Scientist: The target is a bacterial cytidine deaminase: MQQNEEIAMKLDQALVDAAIDLLEQRFPMAEGIAAALYTDDGQILTSVVFQPEWGGGGLCAETGAICEAVKLDKRITASVCVSRLSGDGPIMILTPCGICQERLFHWGESVEVATPTAQDARRWIAKTLGEVQPYYWAKAFKE

The starting antibody Fv, numbered sequentially along each chain, is: VH: QVQLVQSGAEVKKPGASVKVSCKASGYTFTKHNIHWVRQAPGQGLEWMGYIKPKLGEAKYNEKFKGKATMTSDTSASTAYMELSSLRSDDTAVYYCARLDKISNSLDYWGQGTTVTVSS VL: DIVMTQSPSTLSASVGDRVTITCKASQSIYQYLAWYQQKPGKAPKLLISDASILQSGVPSRFSGSGSGTEFTLTISSLQPDDFATYFCQQYLSLPFTFGQGTKLEIK

Predicted structure:
Amino acid sequence: MQQNEEIAMKLDQALVDAAIDLLEQRFPMAEGIAAALYTDDGQILTSVVFQPEWGGGGLCAETGAICEAVKLDKRITASVCVSRLSGDGPIMILTPCGICQERLFHWGESVEVATPTAQDARRWIAKTLGEVQPYYWAKAFKE
Amino acid sequence: QVQLVQSGAEVKKPGASVKVSCKASGYTFTKHNIHWVRQAPGQGLEWMGYIKPKLGEAKYNEKFKGKATMTSDTSASTAYMELSSLRSDDTAVYYCARLDKISNSLDYWGQGTTVTVSS
Amino acid sequence: DIVMTQSPSTLSASVGDRVTITCKASQSIYQYLAWYQQKPGKAPKLLISDASILQSGVPSRFSGSGSGTEFTLTISSLQPDDFATYFCQQYLSLPFTFGQGTKLEIK
């Protein structure tokens, strides 16, 4: 893993709001999943889930923004994912799934992700990838 | 203060239509969605659907697709629900209610509109 | 559809009694449950949101608890104004669904 001495953009309400705004814009009446990610220079990249009708071609909401960061040759420092199961229902914070955690780990275990609070999934707490993957396999080879 | 005022009671024959109004005041009409709930005599509450006034779009409980049509008029701060092809089992009190964005609950309700369908 | 089942359907109680009404969901709804009070001829009134959050103006003798699939509404000391029908409602997903109601009557 490459270590970065720069101050990384921390997960904050502005990033969460960007994901919520995209969810409301793209899926105003329906179920939806959206993500917002910070780059190391403070740019916000956003994307939505891809759920094809058939097969295993689905892509997590973070995927588009991850691919865009790579295209721009930028590092991801924070990620938030939000979901709504149906129209006027609550908008919930989702911890990234295992696939998205693996992809975000490319930028190291200091990447921050939004996790839902125990009492209200509509509210968030920032955790690092290292905190959400305490027994990740790579830890066996590092200090 | 938030208030929802509905149109008055209606008595209809089978096959007719009825349009219930729900006039909102005390808040920005386009910032909150309006849900419709019915209550048949002596029965519980049943969710029918909602309209998003900002978009003019509605989403329905599948049970009421084809029966109910929900619309809104933002210049009048009024939501409407029209029931078509009325039958005796459409006899009920129909409520409009505002969804609160923070609690995601129906925090203010109209007084209800009684629709009676009799032959 | 998420089915909400209330018990009991009717509850007889006296002023001063402590009463408990339960609501069960057919699947987890986390805390996304509301309780409503309805008096004859009137619209429902929101009492509790998020399973346990009292709405402004609701007396402190009302409380709610639970998460997941099982929820309770408790009135700690029943008052004359509390005789009404109570409904739970889930708002996790559409269609929103209500319990069948619990009628609280004077014994």
């Amino acid at each position: 893993m490459q270590q970065n001495e720069e101050i990384a953009m921390k997960l904050d309400q502005a990033l969460v709001d960007a994901a919520i705004d995209l969810l409301e814009q793209r899926f105003p009446m329906a179920e939806g999943i959206a993500a917002a990610l910070y780059t190391d220079d403070g740019q916000i990249l956003t994307s939505v889930v891809f759920q094809p009708e058939w097969g295993g071609g689905g892509l997590c909401a973070e995927t588009g923004a991850i691919c865009e960061a790579v295209k721009l040759d930028k590092r991801i420092t924070a990620s938030v994912c939000v979901s709504r199961l149906s129209g006027d229902g609550p908008i919930m914070i989702l911890t990234p799934c295992g696939i998205c955690q693996e992809r975000l780990f490319h930028w190291g275990e200091s990447v921050e992700v939004a996790t839902p609070t125990a009492q209200d999934a509509r509210r968030w707490i920032a955790k690092t990838l290292g905190e959400v993957q305490p027994y990740y396999w790579a830890k066996a080879f590092k200090e | 203060q938030v208030q929802l005022v509905q149109s008055g009671a209606e008595v209809k024959k089978p096959g007719a239509s009825v349009k219930v109004s729900c006039k909102a005041s005390g808040y920005t009409f386009t910032k909150h969605n309006i849900h419709w709930v019915r209550q048949a005599p002596g029965q519980g509450l049943e969710w029918m659907g909602y309209i998003k006034p900002k978009l003019g779009e509605a989403k329905y409980n599948e049970k009421f697709k084809g029966k109910a049509t929900m619309t809104s008029d933002t210049s009048a701060s009024t939501a409407y629900m029209e029931l078509s092809s009325l039958r005796s089992d459409d006899t009920a009190v129909y409520y409009c209610a505002r969804l609160d964005k923070i609690s995601n609950s129906l925090d203010y309700w109209g007084q209800g509109t009684t629709v009676t369908v009799s032959s | 559809d998420i089915v909400m089942t209330q018990s009991p359907s009717t509850l007889s109680a006296s002023v001063g009694d402590r009463v408990t009404i339960t609501c069960k969901a057919s699947q987890s709804i986390y805390q996304y449950l509301a309780w409503y009070q309805q008096k004859p001829g009137k619209a429902p009134k929101l009492l509790i949101s998020d399973a346990s959050i009292l709405q402004s103006g609701v007396p402190s003798r009302f409380s709610g608890s639970g998460s997941g699939t099982e929820f309770t509404l408790t009135i700690s000391s029943l008052q004359p104004d509390d005789f009404a029908t109570y409904f739970c409602q889930q708002y996790l997903s559409l269609p929103f669904t209500f319990g069948q109601g619990t009628k609280l009557e004077i014994k």

Colleague: Every structure and effect here comes from a computer model of the interface, not from measurement.

Scientist: Would the antibody bind better or worse after heavy E57K?

Colleague: Better, by prediction, so this variant becomes the current lead. In CDR-H2, lysine rests against target Met29 just as glutamate does, while heavy Tyr50 loses a hydrogen bond to the backbone of target Asp88. Positive charge may suit this partly acidic surface, but the contacts don't explain the gain.

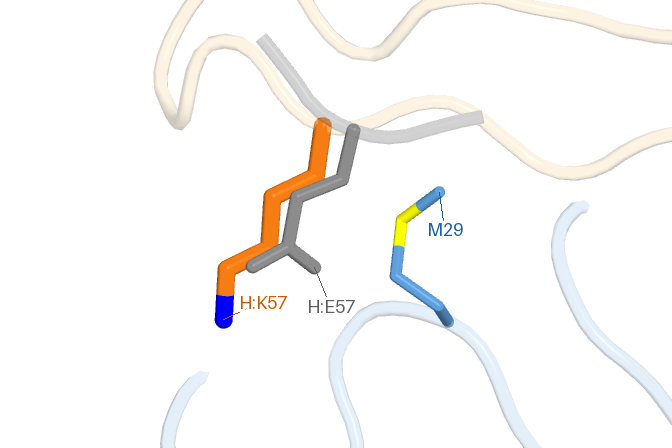
Heavy E57K beside target Met29, with the old side chain gray, the new one orange and the target blue. These views use one predicted model apiece and draw its polar contacts as dashes; the discussion ignores those that don't recur across predictions.

Scientist: Does heavy K57T with light D50Y strengthen or weaken the complex?

Colleague: It weakens it greatly in the model, and no reliable pose emerges. In the current lead, heavy Lys57 touches target Met29, and light Asp50 in CDR-L2 forms a salt bridge with target Arg122. Tyrosine cannot supply that charge pairing, though either mutation could be responsible.

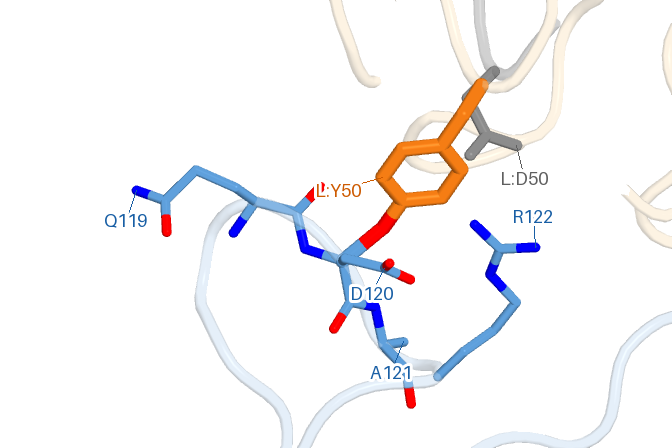
Light D50Y with target Gln119, Asp120, Ala121 and Arg122.

Scientist: Heavy Y50F with light L92H: good idea or bad idea for binding?

Colleague: Bad idea; predicted binding drops. Heavy Phe50 keeps tyrosine's packing against target Met29, Gly87 and Asp88, and light His92 still meets target Leu85. Heavy Lys52 gains a hydrogen bond to the target Pro28 backbone, but light Leu94 loses its backbone bond to target Ser86. Polar histidine may be a poorer partner for leucine, although its effect isn't isolated.

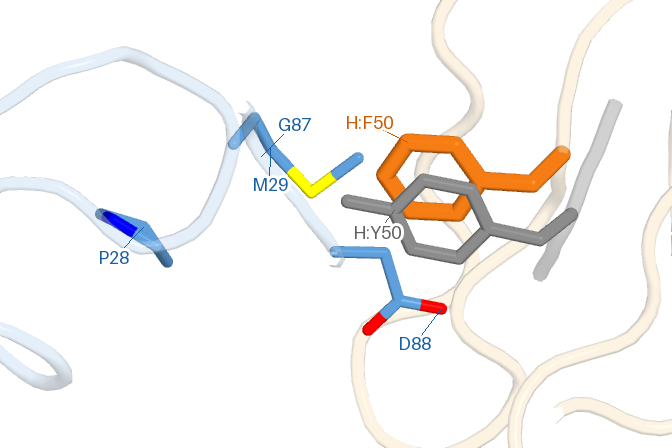
Heavy Y50F with target Pro28, Met29, Gly87 and Asp88.

Scientist: Is it true that light Y30G binds more poorly than the current lead?

Colleague: Yes, it is predicted to bind far more poorly. Light Tyr30 has no consistent target contact, and the variant cannot be placed with confidence, so contacts offer no explanation. Perhaps the ring supports the shape of CDR-L1 and flexible glycine loosens it.

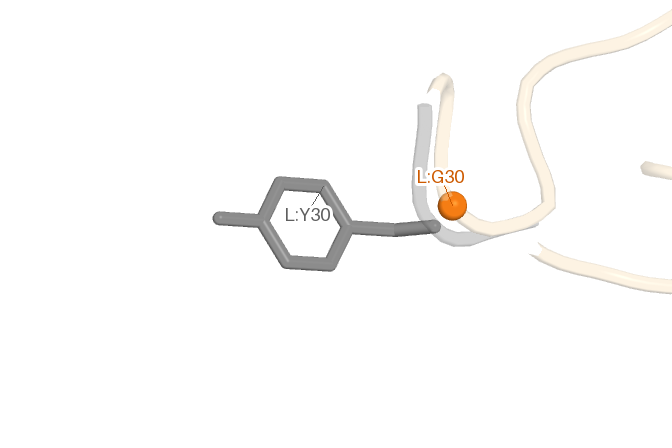
Light Y30G, with no target residue near enough to draw.

Scientist: Would binding be better or worse after light D50R/F96Y?

Colleague: Much worse, apparently, with no dependable modelled pose. Light Asp50 pairs with target Arg122, so arginine there would plausibly replace attraction with repulsion, despite target Asp120 nearby. Light Phe96 only grazes target Asp88 and Gly89, and the added hydroxyl's share in the loss is unknown.

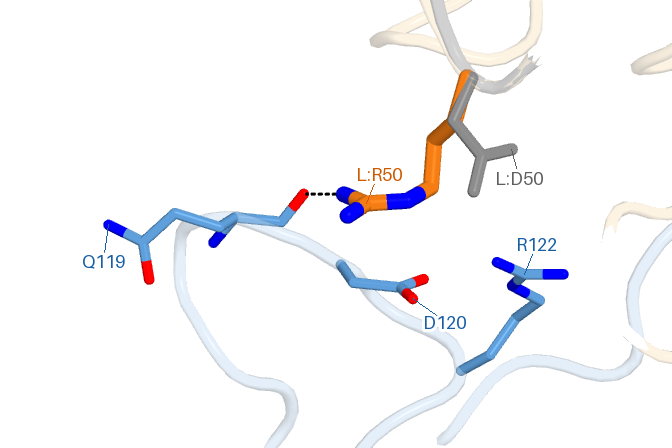
Light D50R with target Gln119, Asp120 and Arg122.

Scientist: Does heavy S103A with light Y91P strengthen or weaken the complex?

Colleague: Weakens it, according to the prediction. The backbone hydrogen bond from heavy Ser103 in CDR-H3 to target Arg122 fades to a faint contact. Light residue 91 only skims target Gly89 and Pro90 either way, with proline also brushing Asp88. Proline may distort CDR-L3, and extra packing by light Leu92 and Phe96 doesn't rescue the pair.

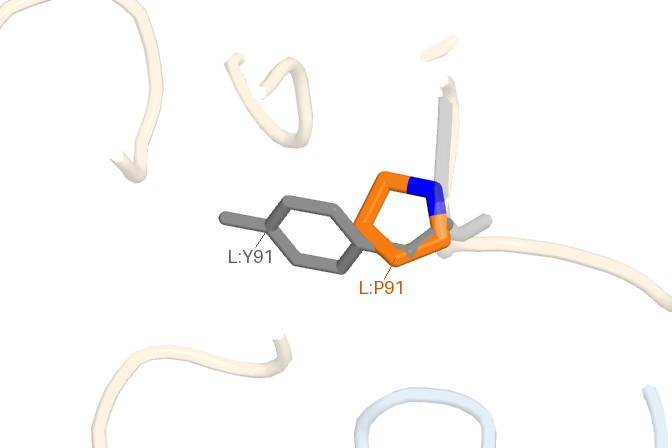
Light Y91P, with no target residue within drawing range.

Scientist: Heavy N104L with light Q31T: good idea or bad?

Colleague: Bad; expected binding falls steeply, and the pose becomes uncertain. Heavy Asn104 lies against target Pro90 and hydrogen-bonds to Arg122, while light Gln31 bonds to target Asp120. Leucine's side chain cannot hydrogen-bond and threonine has less reach, so both polar links may be lost.

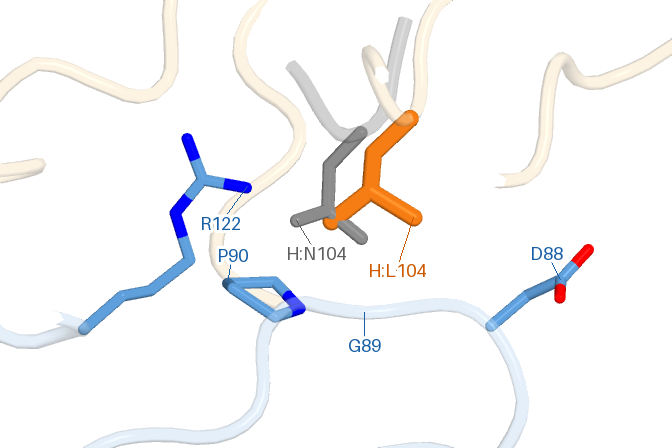
Heavy N104L with target Asp88, Gly89, Pro90 and Arg122.

Scientist: Does heavy I102D with light S93M bind more poorly than the current lead?

Colleague: No, it binds more strongly in the model and becomes the current lead. Light Ser93 scarcely reaches target Ser86, whereas methionine settles against target Leu85, a sensible hydrophobic match. Heavy Ile102's backbone bond to target Arg122 gives way to a marginal contact. Aspartate may like that positive neighbour, but no salt bridge appears, and neither mutation can take sole credit.

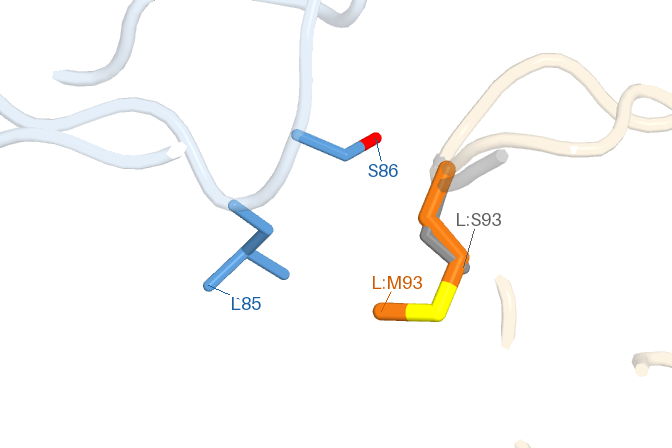
Light S93M with target Leu85 and Ser86.

Scientist: Would the antibody bind better or worse after light D50E/Y91M?

Colleague: Worse, the prediction says. Light Glu50 keeps the salt bridge to target Arg122, and light Met91 is as peripheral as tyrosine. However, heavy Ser103 and Asn104 lose their hydrogen bonds to that arginine, even as heavy Asp102 gains one through its backbone. The longer acid may disturb this network.

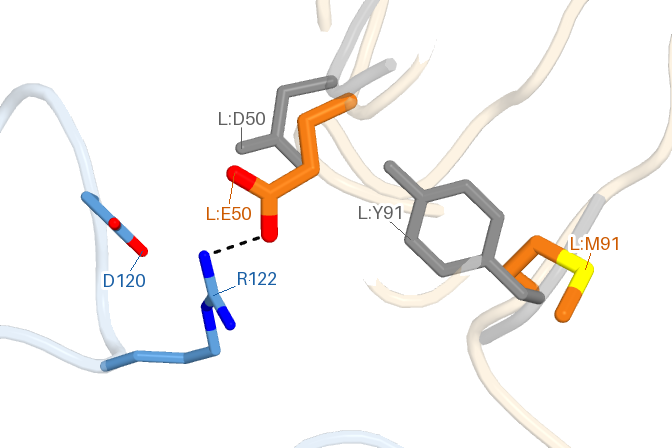
Light D50E/Y91M with target Asp120 and Arg122.

Scientist: Does light Y91R alone strengthen or weaken the complex?

Colleague: It weakens the modelled complex. Arginine trades tyrosine's glancing contacts for a hydrogen bond to the target Asp88 backbone. Meanwhile heavy Lys59 loses its bond to the target Met29 backbone, and heavy Ser103 and Asn104 lose theirs to target Arg122. The new bond seems to cost more than it brings.

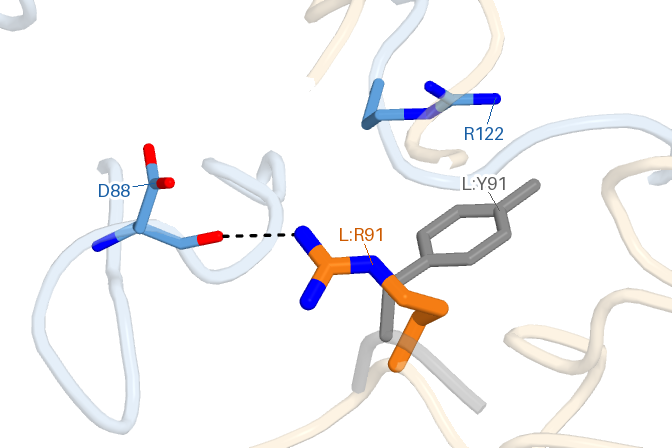
Light Y91R with target Asp88 and Arg122.

Scientist: Heavy Y50K: good idea or bad idea?

Colleague: Bad idea; computed affinity drops sharply. Lysine forms a salt bridge with target Asp88 and still touches Met29, but gives up tyrosine's contact with target Gly87. Light Tyr32 also loses target Met92. This CDR-H2 site probably prefers a broad ring to a charge that must shed water to fit.

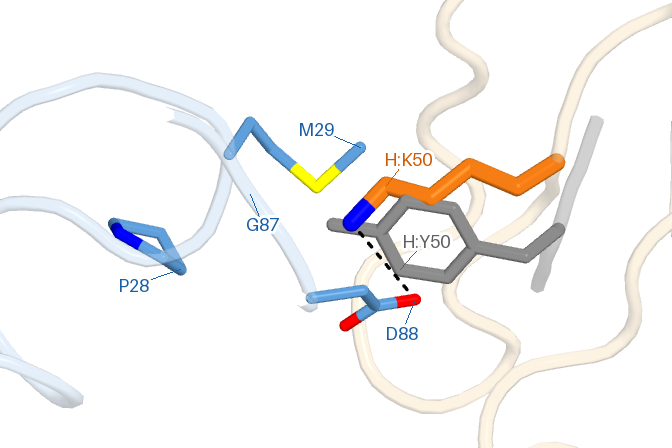
Heavy Y50K with target Pro28, Met29, Gly87 and Asp88.

Scientist: Is light M93S/F96R a poorer binder than the current lead?

Colleague: Yes, far poorer by prediction. Returning to serine leaves little contact with target Leu85. Light Arg96 forms a salt bridge with target Asp88, which phenylalanine only brushes, but heavy Asn33 loses its hydrogen bond and packing there, and heavy Tyr50 leaves target Gly87. Arginine may displace a better partner, compounding the lost methionine contact.

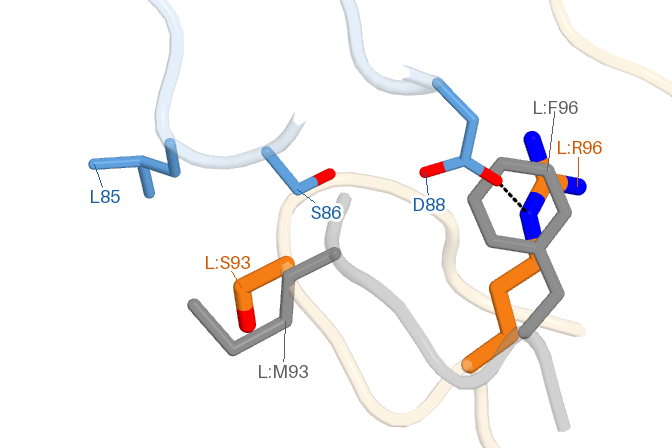
Light M93S/F96R with target Leu85, Ser86 and Asp88.

Scientist: Would binding be better or worse after light Q31W?

Colleague: Worse, as modelled. In CDR-L1, glutamine's hydrogen bond to target Asp120 is replaced by tryptophan lying against target Asp120 and Ala121. The carboxylate seems better served by a polar partner than by bulk.

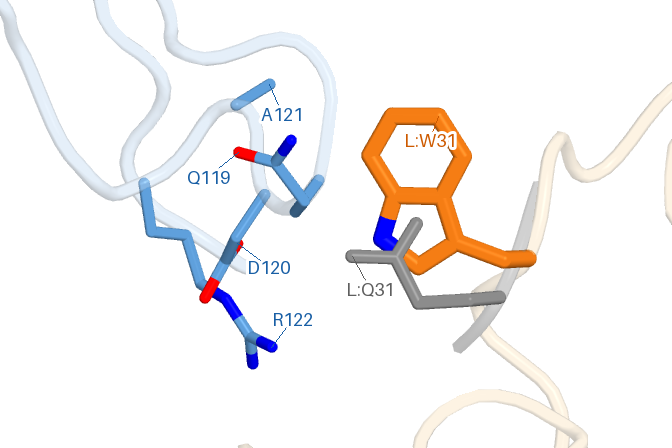
Light Q31W with target Gln119, Asp120, Ala121 and Arg122.

Scientist: Does heavy L55I with light Y32F strengthen or weaken the complex?

Colleague: Strengthens it, by prediction, and both mutations join the current lead. Heavy Ile55 keeps leucine's contact with target Pro28 and adds Met29. Light Phe32 covers target Pro90, Met92 and Arg122 as tyrosine does. Both may suit these largely nonpolar patches, but their contributions can't be separated.

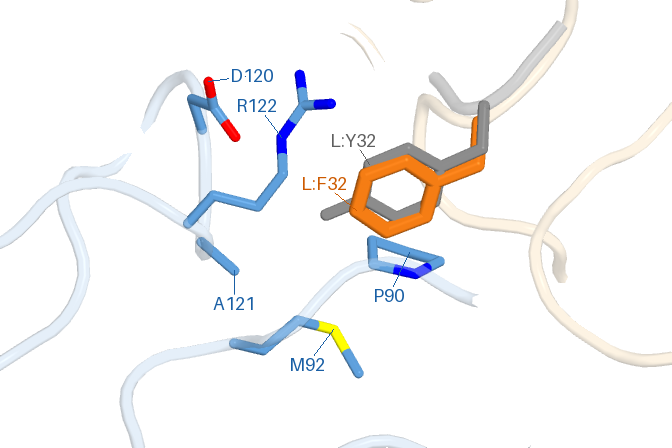
Light Y32F with target Pro90, Met92 and Asp120 through Arg122.

Scientist: Heavy K57R/N104L: good or bad for binding?

Colleague: Bad; predicted affinity falls. Heavy Arg57 meets target Met29 as lysine does. Heavy Leu104 retains target Pro90 but lacks asparagine's hydrogen bond to target Arg122, and heavy Ser103's bond goes too. Both variants containing N104L fare poorly, which casts suspicion on leucine without isolating it.

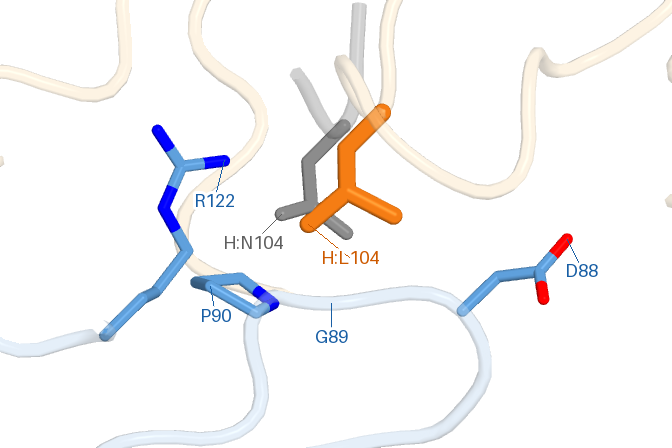
Heavy N104L with target Asp88, Gly89, Pro90 and Arg122.

Scientist: Is it true that light F32Y/L94E binds more poorly than the current lead?

Colleague: Yes, that is the prediction. Light Tyr32 keeps the same partners. Light Glu94 retains leucine's contacts with target Ser86 but swaps packing against target Gly87 for a hydrogen bond to its backbone. Heavy Lys52 gains bonds to the target backbone yet approaches the like-charged target Arg84, while heavy Tyr50 and Ile55 lose target Gly87 and Met29, respectively. Lost packing and repulsion may outweigh the new bonds.

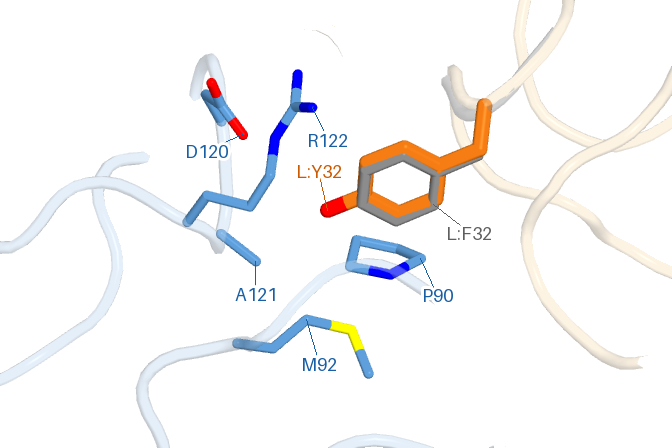
Light F32Y with target Pro90, Met92 and Asp120 through Arg122.

Scientist: Which variant is best overall?

Colleague: The one with heavy L55I/E57K/I102D and light Y32F/S93M. It has a confidently modelled interface and is predicted to bind far better than the start: VH: QVQLVQSGAEVKKPGASVKVSCKASGYTFTKHNIHWVRQAPGQGLEWMGYIKPKIGKAKYNEKFKGKATMTSDTSASTAYMELSSLRSDDTAVYYCARLDKDSNSLDYWGQGTTVTVSS VL: DIVMTQSPSTLSASVGDRVTITCKASQSIYQFLAWYQQKPGKAPKLLISDASILQSGVPSRFSGSGSGTEFTLTISSLQPDDFATYFCQQYLMLPFTFGQGTKLEIK

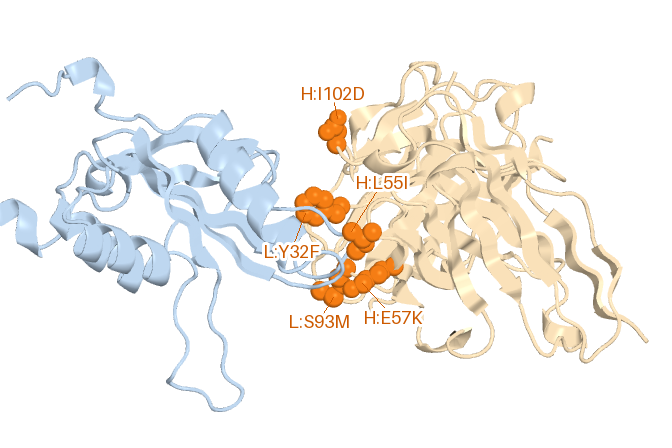
The whole final complex, with the target pale blue, the antibody pale orange and side chains differing from the start as orange spheres.

Scientist: So what does this target want from a binder?

Colleague: The predictions favor polar networks around two charged residues. Target Asp88 takes hydrogen bonds from heavy Asn33 and His35, with the aromatic heavy Tyr50 alongside. Target Arg122 takes a short acid at light 50, an amide at heavy 104 and the backbone of heavy Ser103. Nearby, light Gln31 gives target Asp120 a hydrogen-bonding partner.

Around these, they favor hydrophobic packing: heavy Ile55 on target Pro28 and Met29, light Phe32 on target Pro90 and Met92, light Leu92 and Met93 on target Leu85, and light Leu94 on target Ser86 and Gly87. Heavy Lys52, Lys57 and Lys59 also flank target Met29, with the first pairing with target Glu24.

They disfavor replacing the rings at heavy 50 or light 91 and 96 with positive side chains, removing light Asp50's charge, or putting glycine at light 30. A new salt bridge or hydrogen bond tends not to help predicted binding when established contacts disappear with it.